Our starting design is a nanobody that sits against the helices of a histidine-containing phosphotransfer protein from Morella rubra, making contact mainly through CDR3.

Here is the target: MDIDALRQQIATMRQSLIDEEILDCQFIQLEQLQDSESPNFVEETITVYLNDSPRLIAAIEHGLEAPVLDYPKLDTSLHRFKSSSSSIGANKVKIEINKALQCCWDHDKEGCRAAVHRIKEEHSNLRSRVEAYFEVIQQARLAETSNPPK

And here is the nanobody: QVQLVESGGGLVQAGDSLRLSCAASGRTLRKYDAGWFRQALGKEREFVAVIMRIGGSTYYTDSVKGRFTISRDNAKNTVYLQMNSLKPEDTAVYYCARALYGDIDIWKDPDFSYYWGQGTQVTVSS

Predicted structure:
């Protein structure tokens, strides 16, 4: 296990997430809150987001199951998920939520369904990418505990 | 691990004031949005007030606006709720809460993953 290789992999994965616009500048601001008092702050925050998001997505999906859509209620559910997604820098998820909000405003039922499908796809991609990223970070922490760098 | 301890509750008469405190141990308050919920007997927990960690913006539920003031003292790891002109309708268990992320729309959802205090009773008699 090569600590330097793990650190390089972490830097590459982080840069890919930013370059692909999966994570935006709000994620960078989140990183700035991490310090020696809160050494896992970013991972903790995004993990809580990933634990909350299935319920928020389910509320949105439940709103779409009604024979007649309650557009104000759907709007409320979308804004709650937009709030959580924006605060962690989940850029592509946020973009698809904004499209869903526009369809909701337009009372475009099929547009809402299509946009919510894309929200779920982008959220699944985000989860997969950040879980892989955090796994490499955890490997590096374990290697550092066994063989401290300084 | 964050531990939140509320204090300052009690029995008062309508028109009185109370100041609630929520002290945190462990992780510093400056990294959280901090707020208060309340739960009256037989009712759902409802949002009262929040102070955002960046910029210090405050938001209040309509029924307390102008009467309650939320503030924070980061040096003491403490959030305060100053409650003036108390009414019997303000009778509830008051819970402090911390959130790692989100904005005001999250605070309208009492089921969001907050770090909770244990609660302090406020009783306002007629």
């Amino acid at each position: 296990m090569d600590i330097d290789a793990l650190r390089q992999q972490i830097a590459t994965m982080r840069q890919s997430l930013i370059d692909e616009e999966i994570l935006d500048c709000q994620f960078i601001q989140l990183e700035q809150l991490q310090d020696s008092e809160s050494p896992n702050f970013v991972e903790e925050t995004i993990t809580v987001y990933l634990n909350d998001s299935p319920r928020l997505i389910a509320a949105i999906e439940h709103g779409l199951e009604a024979p007649v859509l309650d557009y104000p209620k759907l709007d409320t559910s979308l804004h709650r998920f937009k709030s959580s997604s924006s605060s962690i820098g989940a850029n592509k998820v946020k973009i698809e939520i904004n499209k869903a909000l526009q369809c909701c405003w337009d009372h475009d039922k099929e547009g809402c369904r299509a946009a919510v499908h894309r929200i779920k796809e982008e959220h699944s991609n985000l989860r997969s990418r950040v879980e892989a990223y955090f796994e490499v970070i955890q490997q590096a922490r374990l290697a550092e505990t066994s063989n401290p760098p300084k | 691990q964050v531990q939140l301890v509320e204090s300052g509750g009690g029995l008062v008469q309508a028109g009185d004031s109370l100041r609630l405190s929520c002290a945190a141990s462990g992780r510093t308050l400056r990294k959280y949005d901090a707020g208060w919920f309340r739960q009256a007997l037989g009712k759902e927990r409802e949002f009262v007030a929040v102070i955002m960690r960046i910029g210090g913006s405050t938001y209040y539920t309509d029924s307390v606006k102008g009467r309650f003031t939320i503030s924070r003292d980061n040096a003491k790891n403490t959030v305060y709720l100053q409650m003036n002109s108390l009414k019997p309708e303000d009778t509830a268990v008051y819970y402090c809460a911390r959130a790692l992320y989100g904005d005001i729309d999250i605070w309208k959802d009492p089921d969001f993953s907050y770090y909770w205090g244990q609660g302090t009773q406020v009783t306002v008699s007629s």

Numbering is sequential along each chain and follows no antibody scheme. Every structure and effect on binding we discuss is computed rather than measured.

In the binder's CDR3, Leu100 and Tyr101 cover a patch around the target's Phe41, Thr45 and Val48, and Tyr101 hydrogen bonds to the target's Asp52. The backbone of binder Gly102 bonds to target Ser87. From CDR1, Arg27, Arg30 and Lys31 form salt bridges with the target's acidic residues.

## Variant 1: D33N and D111L

Together, D33N and D111L give a predicted gain. Binder position 33 has no lasting contact before or after, and position 111 only brushes the target's Arg55. Elsewhere, the binder's Ile106 gains contact with target Leu56 and a backbone hydrogen bond to Ser83. Removing the negative charges may let CDR3 settle differently, though we cannot credit either change alone. This becomes our baseline, the design we build on and compare against.

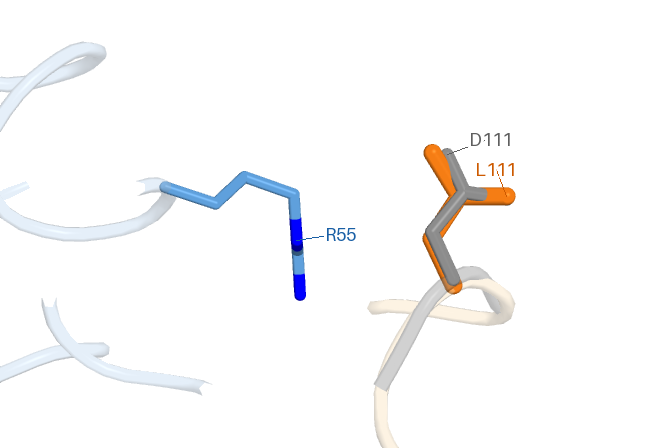
D111L is shown beside target Arg55, with the old side chain gray, the new one orange and the target's residues blue. These views use one predicted model apiece and draw its polar contacts as dashes; some don't hold up in repeat predictions, and the text doesn't count them.

## Variant 2: M52L and G102S

M52L with G102S is predicted to be very damaging. Binder position 52 stays off the target, while Ser102 loses glycine's backbone hydrogen bond to target Ser87, and the pose shifts. Glycine allows unusual backbone shapes, so serine may fit poorly in this version of the loop. The baseline stays.

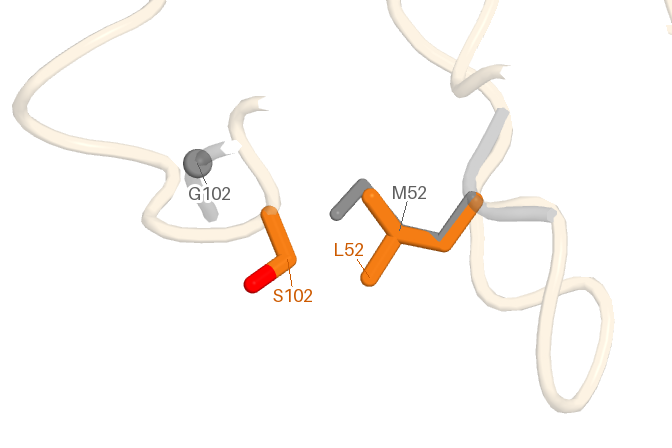
G102S and M52L are shown with the old binder laid onto the new pose.

## Variant 3: L100Y, Y101D, G102N and D105E

Combining L100Y, Y101D, G102N and D105E brings a large predicted loss. In a shifted pose, the binder's Tyr100 reaches target Leu30 and Leu33, but Asn102 and Glu105 lose contact. Binder Asp101 gives up tyrosine's broad packing and its bond to target Asp52, touching only Ser84. Putting a charge where a ring covered nonpolar surface plausibly contributes. We keep none of these.

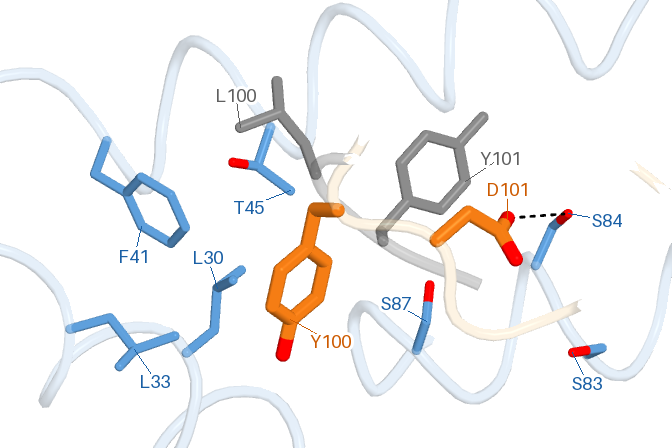
L100Y and Y101D appear among target residues including Leu30, Leu33, Phe41 and Ser84.

## Variant 4: L100F, G102S and Y114L

L100F, G102S and Y114L are predicted to stabilize the complex. The pose shifts, and the binder's Phe100 spreads across target Leu30, Leu33, Phe41, Thr45 and Ser87, a largely nonpolar patch that suits a ring. Binder Tyr32 joins it against Phe41. Ser102 again lacks the bond to target Ser87, and binder position 114 has no steady contact. Serine at 102 is evidently acceptable here, perhaps because the ring compensates. All three changes enter the baseline.

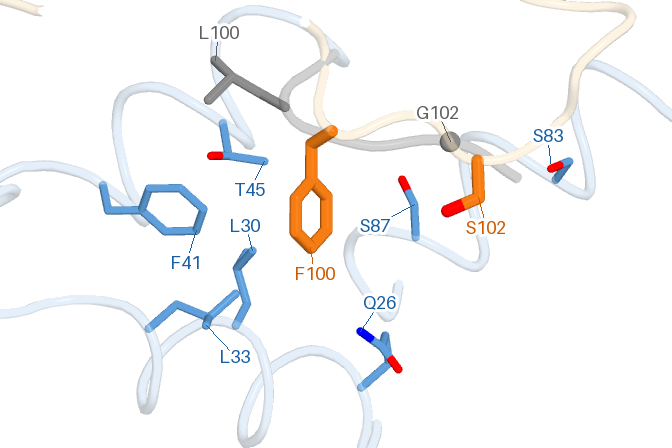
L100F and G102S are drawn with target residues including Leu30, Leu33, Phe41 and Ser87.

## Variant 5: F100L and L111D

Restoring two starting residues, F100L and L111D, is predicted to destabilize the complex severely. The binder cannot be placed reliably, so we reason from the baseline, which we retain. There, Phe100 covers the nonpolar patch, while Leu111 rests on target Leu56 and makes a backbone hydrogen bond to Arg55. A smaller side chain at 100 and a charged one at 111 could weaken both sites.

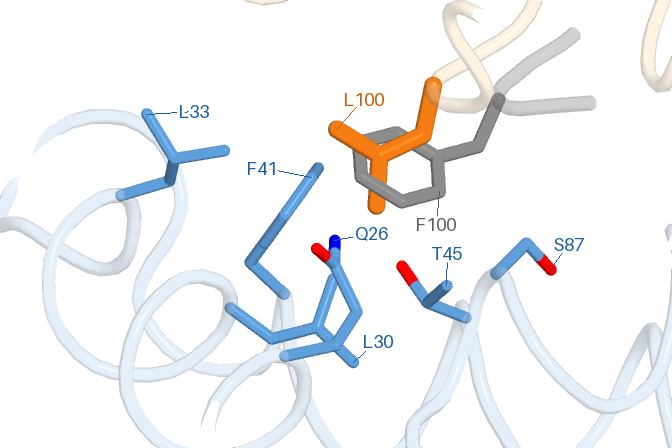
F100L is shown with target residues including Leu30, Leu33 and Phe41.

## Variant 6: Y101S and L111I

For Y101S with L111I, the predicted loss is large, and no dependable pose emerges. The baseline's Tyr101 touches target Val48 and Ser84 and bonds to Asp52, a span serine is probably too short to cover. Isoleucine remains nonpolar but branches nearer the backbone, which might spoil the fit against target Leu56. Both changes are dropped.

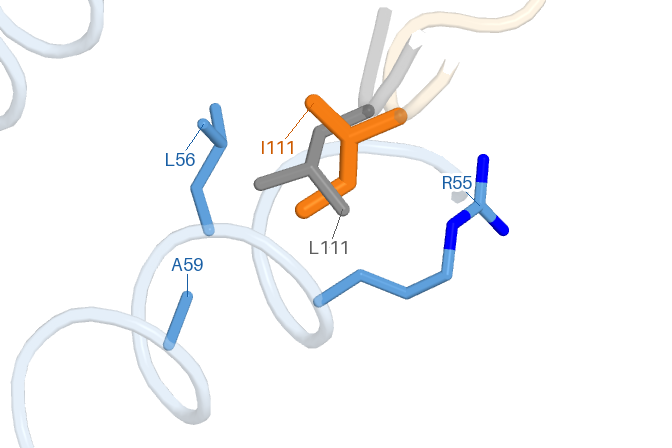
L111I appears beside the target's Arg55, Leu56 and Ala59.

## Variant 7: R30Y, Y32P, D105Y and D109Y

The set R30Y, Y32P, D105Y and D109Y is predicted to be highly damaging, leaving the binder's placement uncertain. Tyrosines cannot reproduce the salt bridges from binder Arg30 to target Asp35 and Glu37, or from binder Asp109 to target Arg80, which Asp105 only grazes. Proline removes the ring lying against target Phe41 and may distort CDR1. We cannot separate these effects, and the baseline stands.

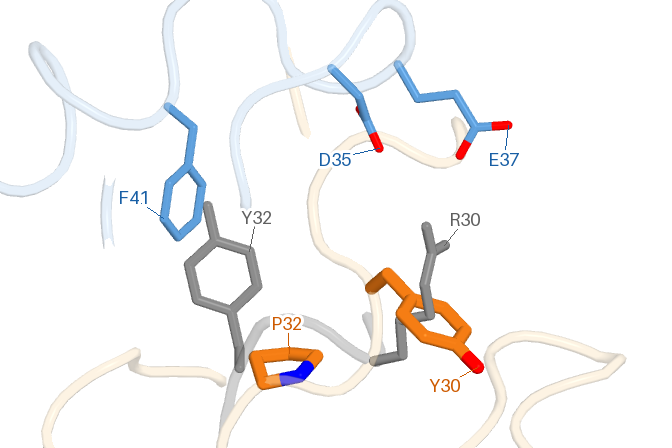
R30Y and Y32P are laid onto the earlier design's pose, near target Asp35, Glu37 and Phe41.

## Variant 8: F100L, Y101K, L111I and F112L

With F100L, Y101K, L111I and F112L, we see a steep predicted loss and no trustworthy pose. Three interface rings disappear, including the binder's Phe112, which lies against target Leu56, Arg80 and Ser84 in the baseline. The replacements probably cannot cover the same surfaces, and none goes forward.

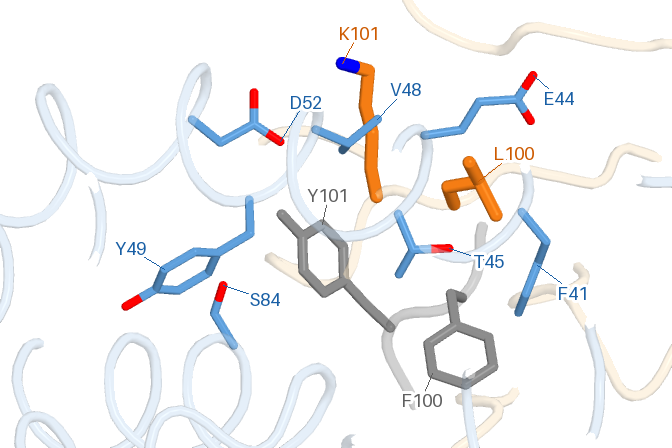
F100L and Y101K are shown with target residues including Phe41, Val48 and Asp52.

## Variant 9: R30Y, D105R, F112Q and S113E

R30Y, D105R, F112Q and S113E are predicted to destabilize the complex strongly. Binder Gln112 loses phenylalanine's packing and merely skims target Arg55. Glu113 loses serine's hydrogen bonds to target Asp52 and sets a like charge beside it, which is probably unfavorable. Tyr30 gives up arginine's salt bridges, while Arg105 reaches target His79. We keep the baseline.

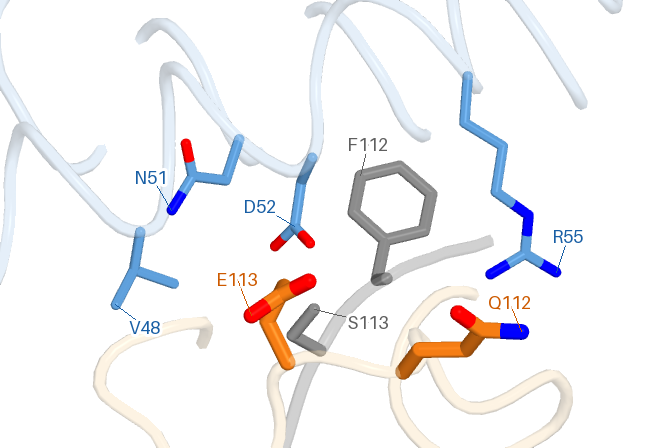
F112Q and S113E appear near target Val48, Asp52 and Arg55, with the old binder laid onto the new pose.

## Variant 10: R27K and R30S

R27K with R30S is predicted to be tolerated, with essentially no difference. Binder Lys27 still touches target Glu37, trading a salt bridge for a backbone hydrogen bond, and Ser30 loses the bridges to target Asp35 and Glu37. These charge pairs seem dispensable, perhaps because water competes for them along this target loop. Without a gain, the baseline is unchanged.

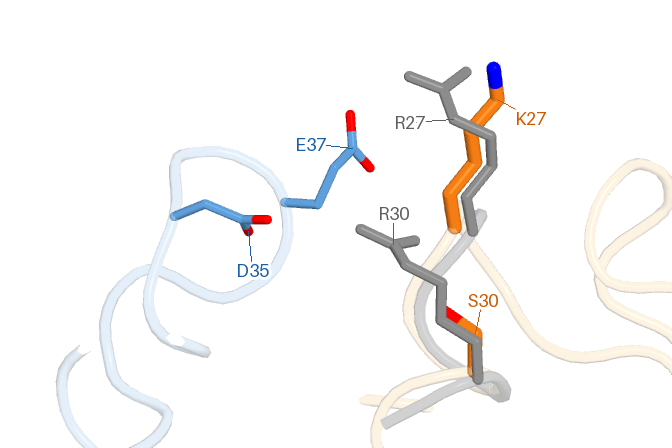
R27K and R30S are drawn beside the target's Asp35 and Glu37.

## Variant 11: R30S, A34V, A99N and D103G

Taken together, R30S, A34V, A99N and D103G are predicted to be advantageous. Ser30 again sheds the salt bridges, binder positions 34 and 99 have no steady contacts, and Gly103 keeps only a faint touch on target Ser83. Nearby, however, binder Ser102 now hydrogen bonds to target Ser87. Binder Tyr101 leaves target Val48 to lie against Tyr49 and bond to its backbone. Glycine may give the loop freedom to adjust, but its effect is not isolated. All four changes join the baseline.

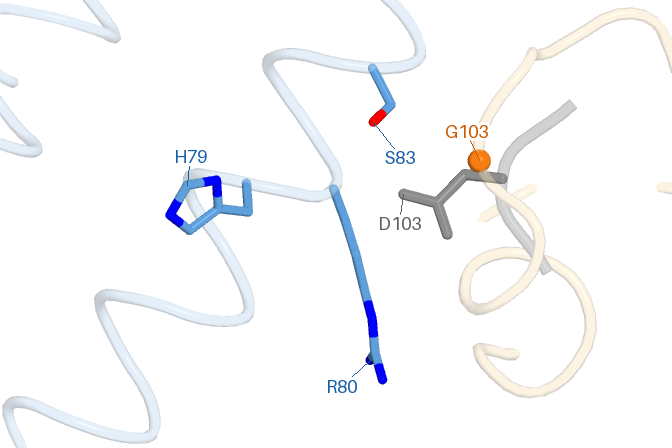
D103G is shown with the target's His79, Arg80 and Ser83.

## Variant 12: S102T, G103S, L111F and F112L

S102T, G103S, L111F and F112L produce a large predicted loss. Binder Thr102 and Ser103 both hydrogen bond to target Ser83, but Phe111 and Leu112 leave target Leu56 for Arg55 and Asp52, respectively. The salt bridge from binder Asp105 to target Arg80 also goes. Swapping leucine and phenylalanine preserves overall hydrophobicity, so their arrangement may be what matters. We discard these changes.

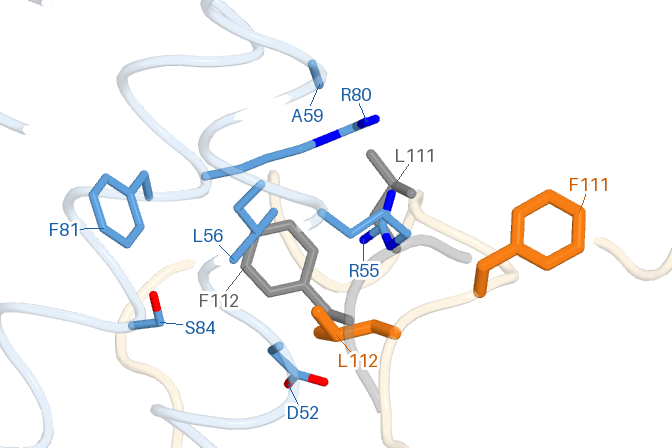
F112L and L111F appear among target residues including Asp52, Arg55, Leu56 and Arg80.

## Variant 13: R27L, F100V and L111F

Introducing R27L, F100V and L111F is predicted to be severely damaging, with no reliable pose. The baseline's Arg27 hardly reaches target Glu37, so suspicion falls on the other changes. Valine is probably too small for the patch under Phe100, and a ring at 111 may fit target Leu56 poorly. The baseline holds.

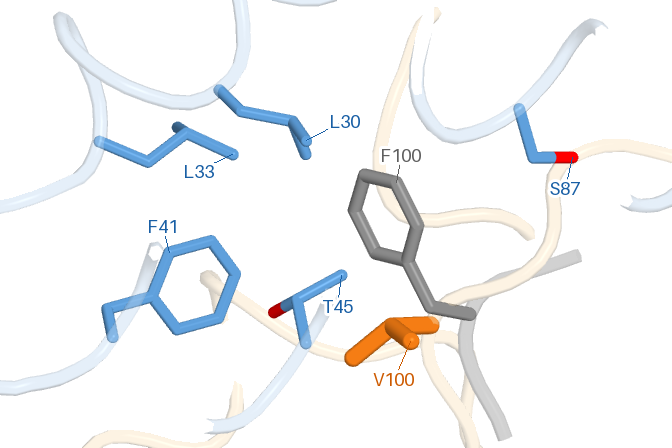
F100V is drawn with target Leu30, Leu33, Phe41, Thr45 and Ser87.

## Variant 14: Y32N, F100S and F112Y

Y32N, F100S and F112Y are predicted to destabilize the complex greatly. Binder Ser100 retains only target Phe41, which Asn32 scarcely reaches. Binder Tyr112 gains a hydrogen bond to target Asp52 but leaves Leu56 and Arg80. The new bond apparently cannot make up for so much lost packing, and nothing is carried forward.

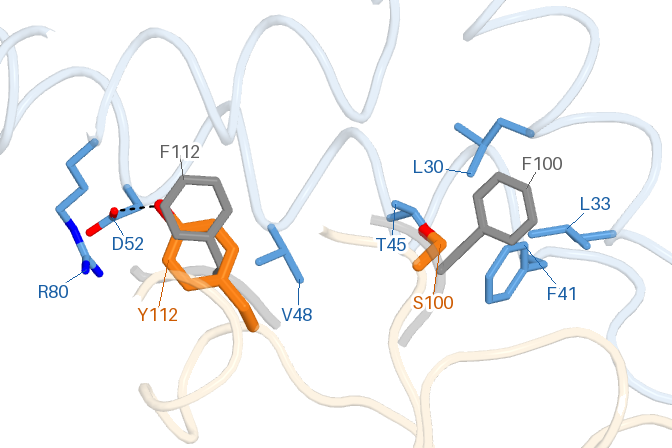
F112Y and F100S are shown near target Leu33, Phe41, Asp52 and Arg80, with the old binder laid onto the new pose.

## Variant 15: R27Y, Y101S and D105Y

From R27Y, Y101S and D105Y comes a heavy predicted loss, and the pose is unresolved. Binder Arg27 has little contact to lose, but Tyr101 bonds to target Tyr49 and Asp52, and Asp105 pairs with target Arg80. Losing either the tyrosine's reach or the aspartate's charge could explain the result. The baseline remains.

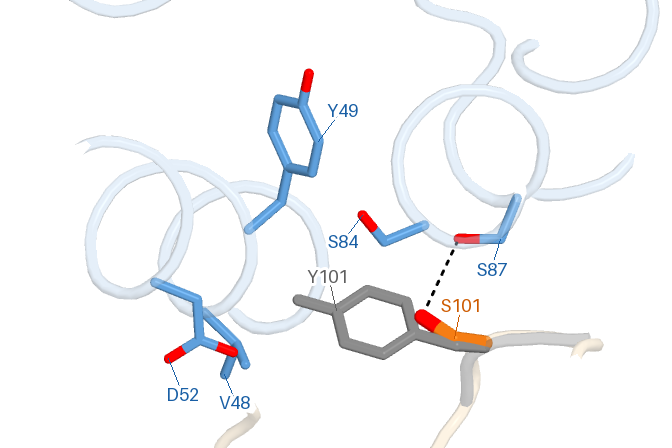
Y101S appears with target Val48, Tyr49, Asp52, Ser84 and Ser87.

## What the target wants

Our best design is variant 11, with a confidently modelled interface and a large predicted gain over the start. It carries R30S, D33N, A34V, A99N, L100F, G102S, D103G, D111L and Y114L.

Here is its sequence: QVQLVESGGGLVQAGDSLRLSCAASGRTLSKYNVGWFRQALGKEREFVAVIMRIGGSTYYTDSVKGRFTISRDNAKNTVYLQMNSLKPEDTAVYYCARNFYSGIDIWKDPLFSLYWGQGTQVTVSS

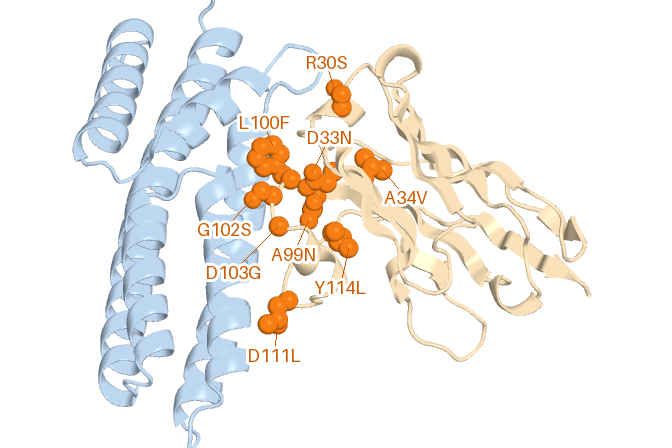
The final complex shows the target in pale blue and the binder in pale orange, with side chains that differ from the start as orange spheres.

Because changes always come in groups, our lessons about single positions are inferences. The predictions favor a CDR3 with phenylalanine at 100 over the target's Leu30, Leu33 and Phe41, and tyrosine at 101 combining packing with a bond to target Asp52. They also favor leucine at 111 and phenylalanine at 112, in that order, against target Leu56.

Around this core, the favored design has serines at 102 and 113 bonding to target Ser87 and Asp52, a flexible glycine at 103, and aspartates at 105 and 109 facing target Arg80. In CDR1, Lys31 pairs with target Asp35 and Tyr32 covers target Phe41, while salt bridges from binder positions 27 and 30 appear optional.

The predictions argue against shrinking the core rings, placing negative charge beside the target's Asp52, or giving up close nonpolar packing for an extra hydrogen bond.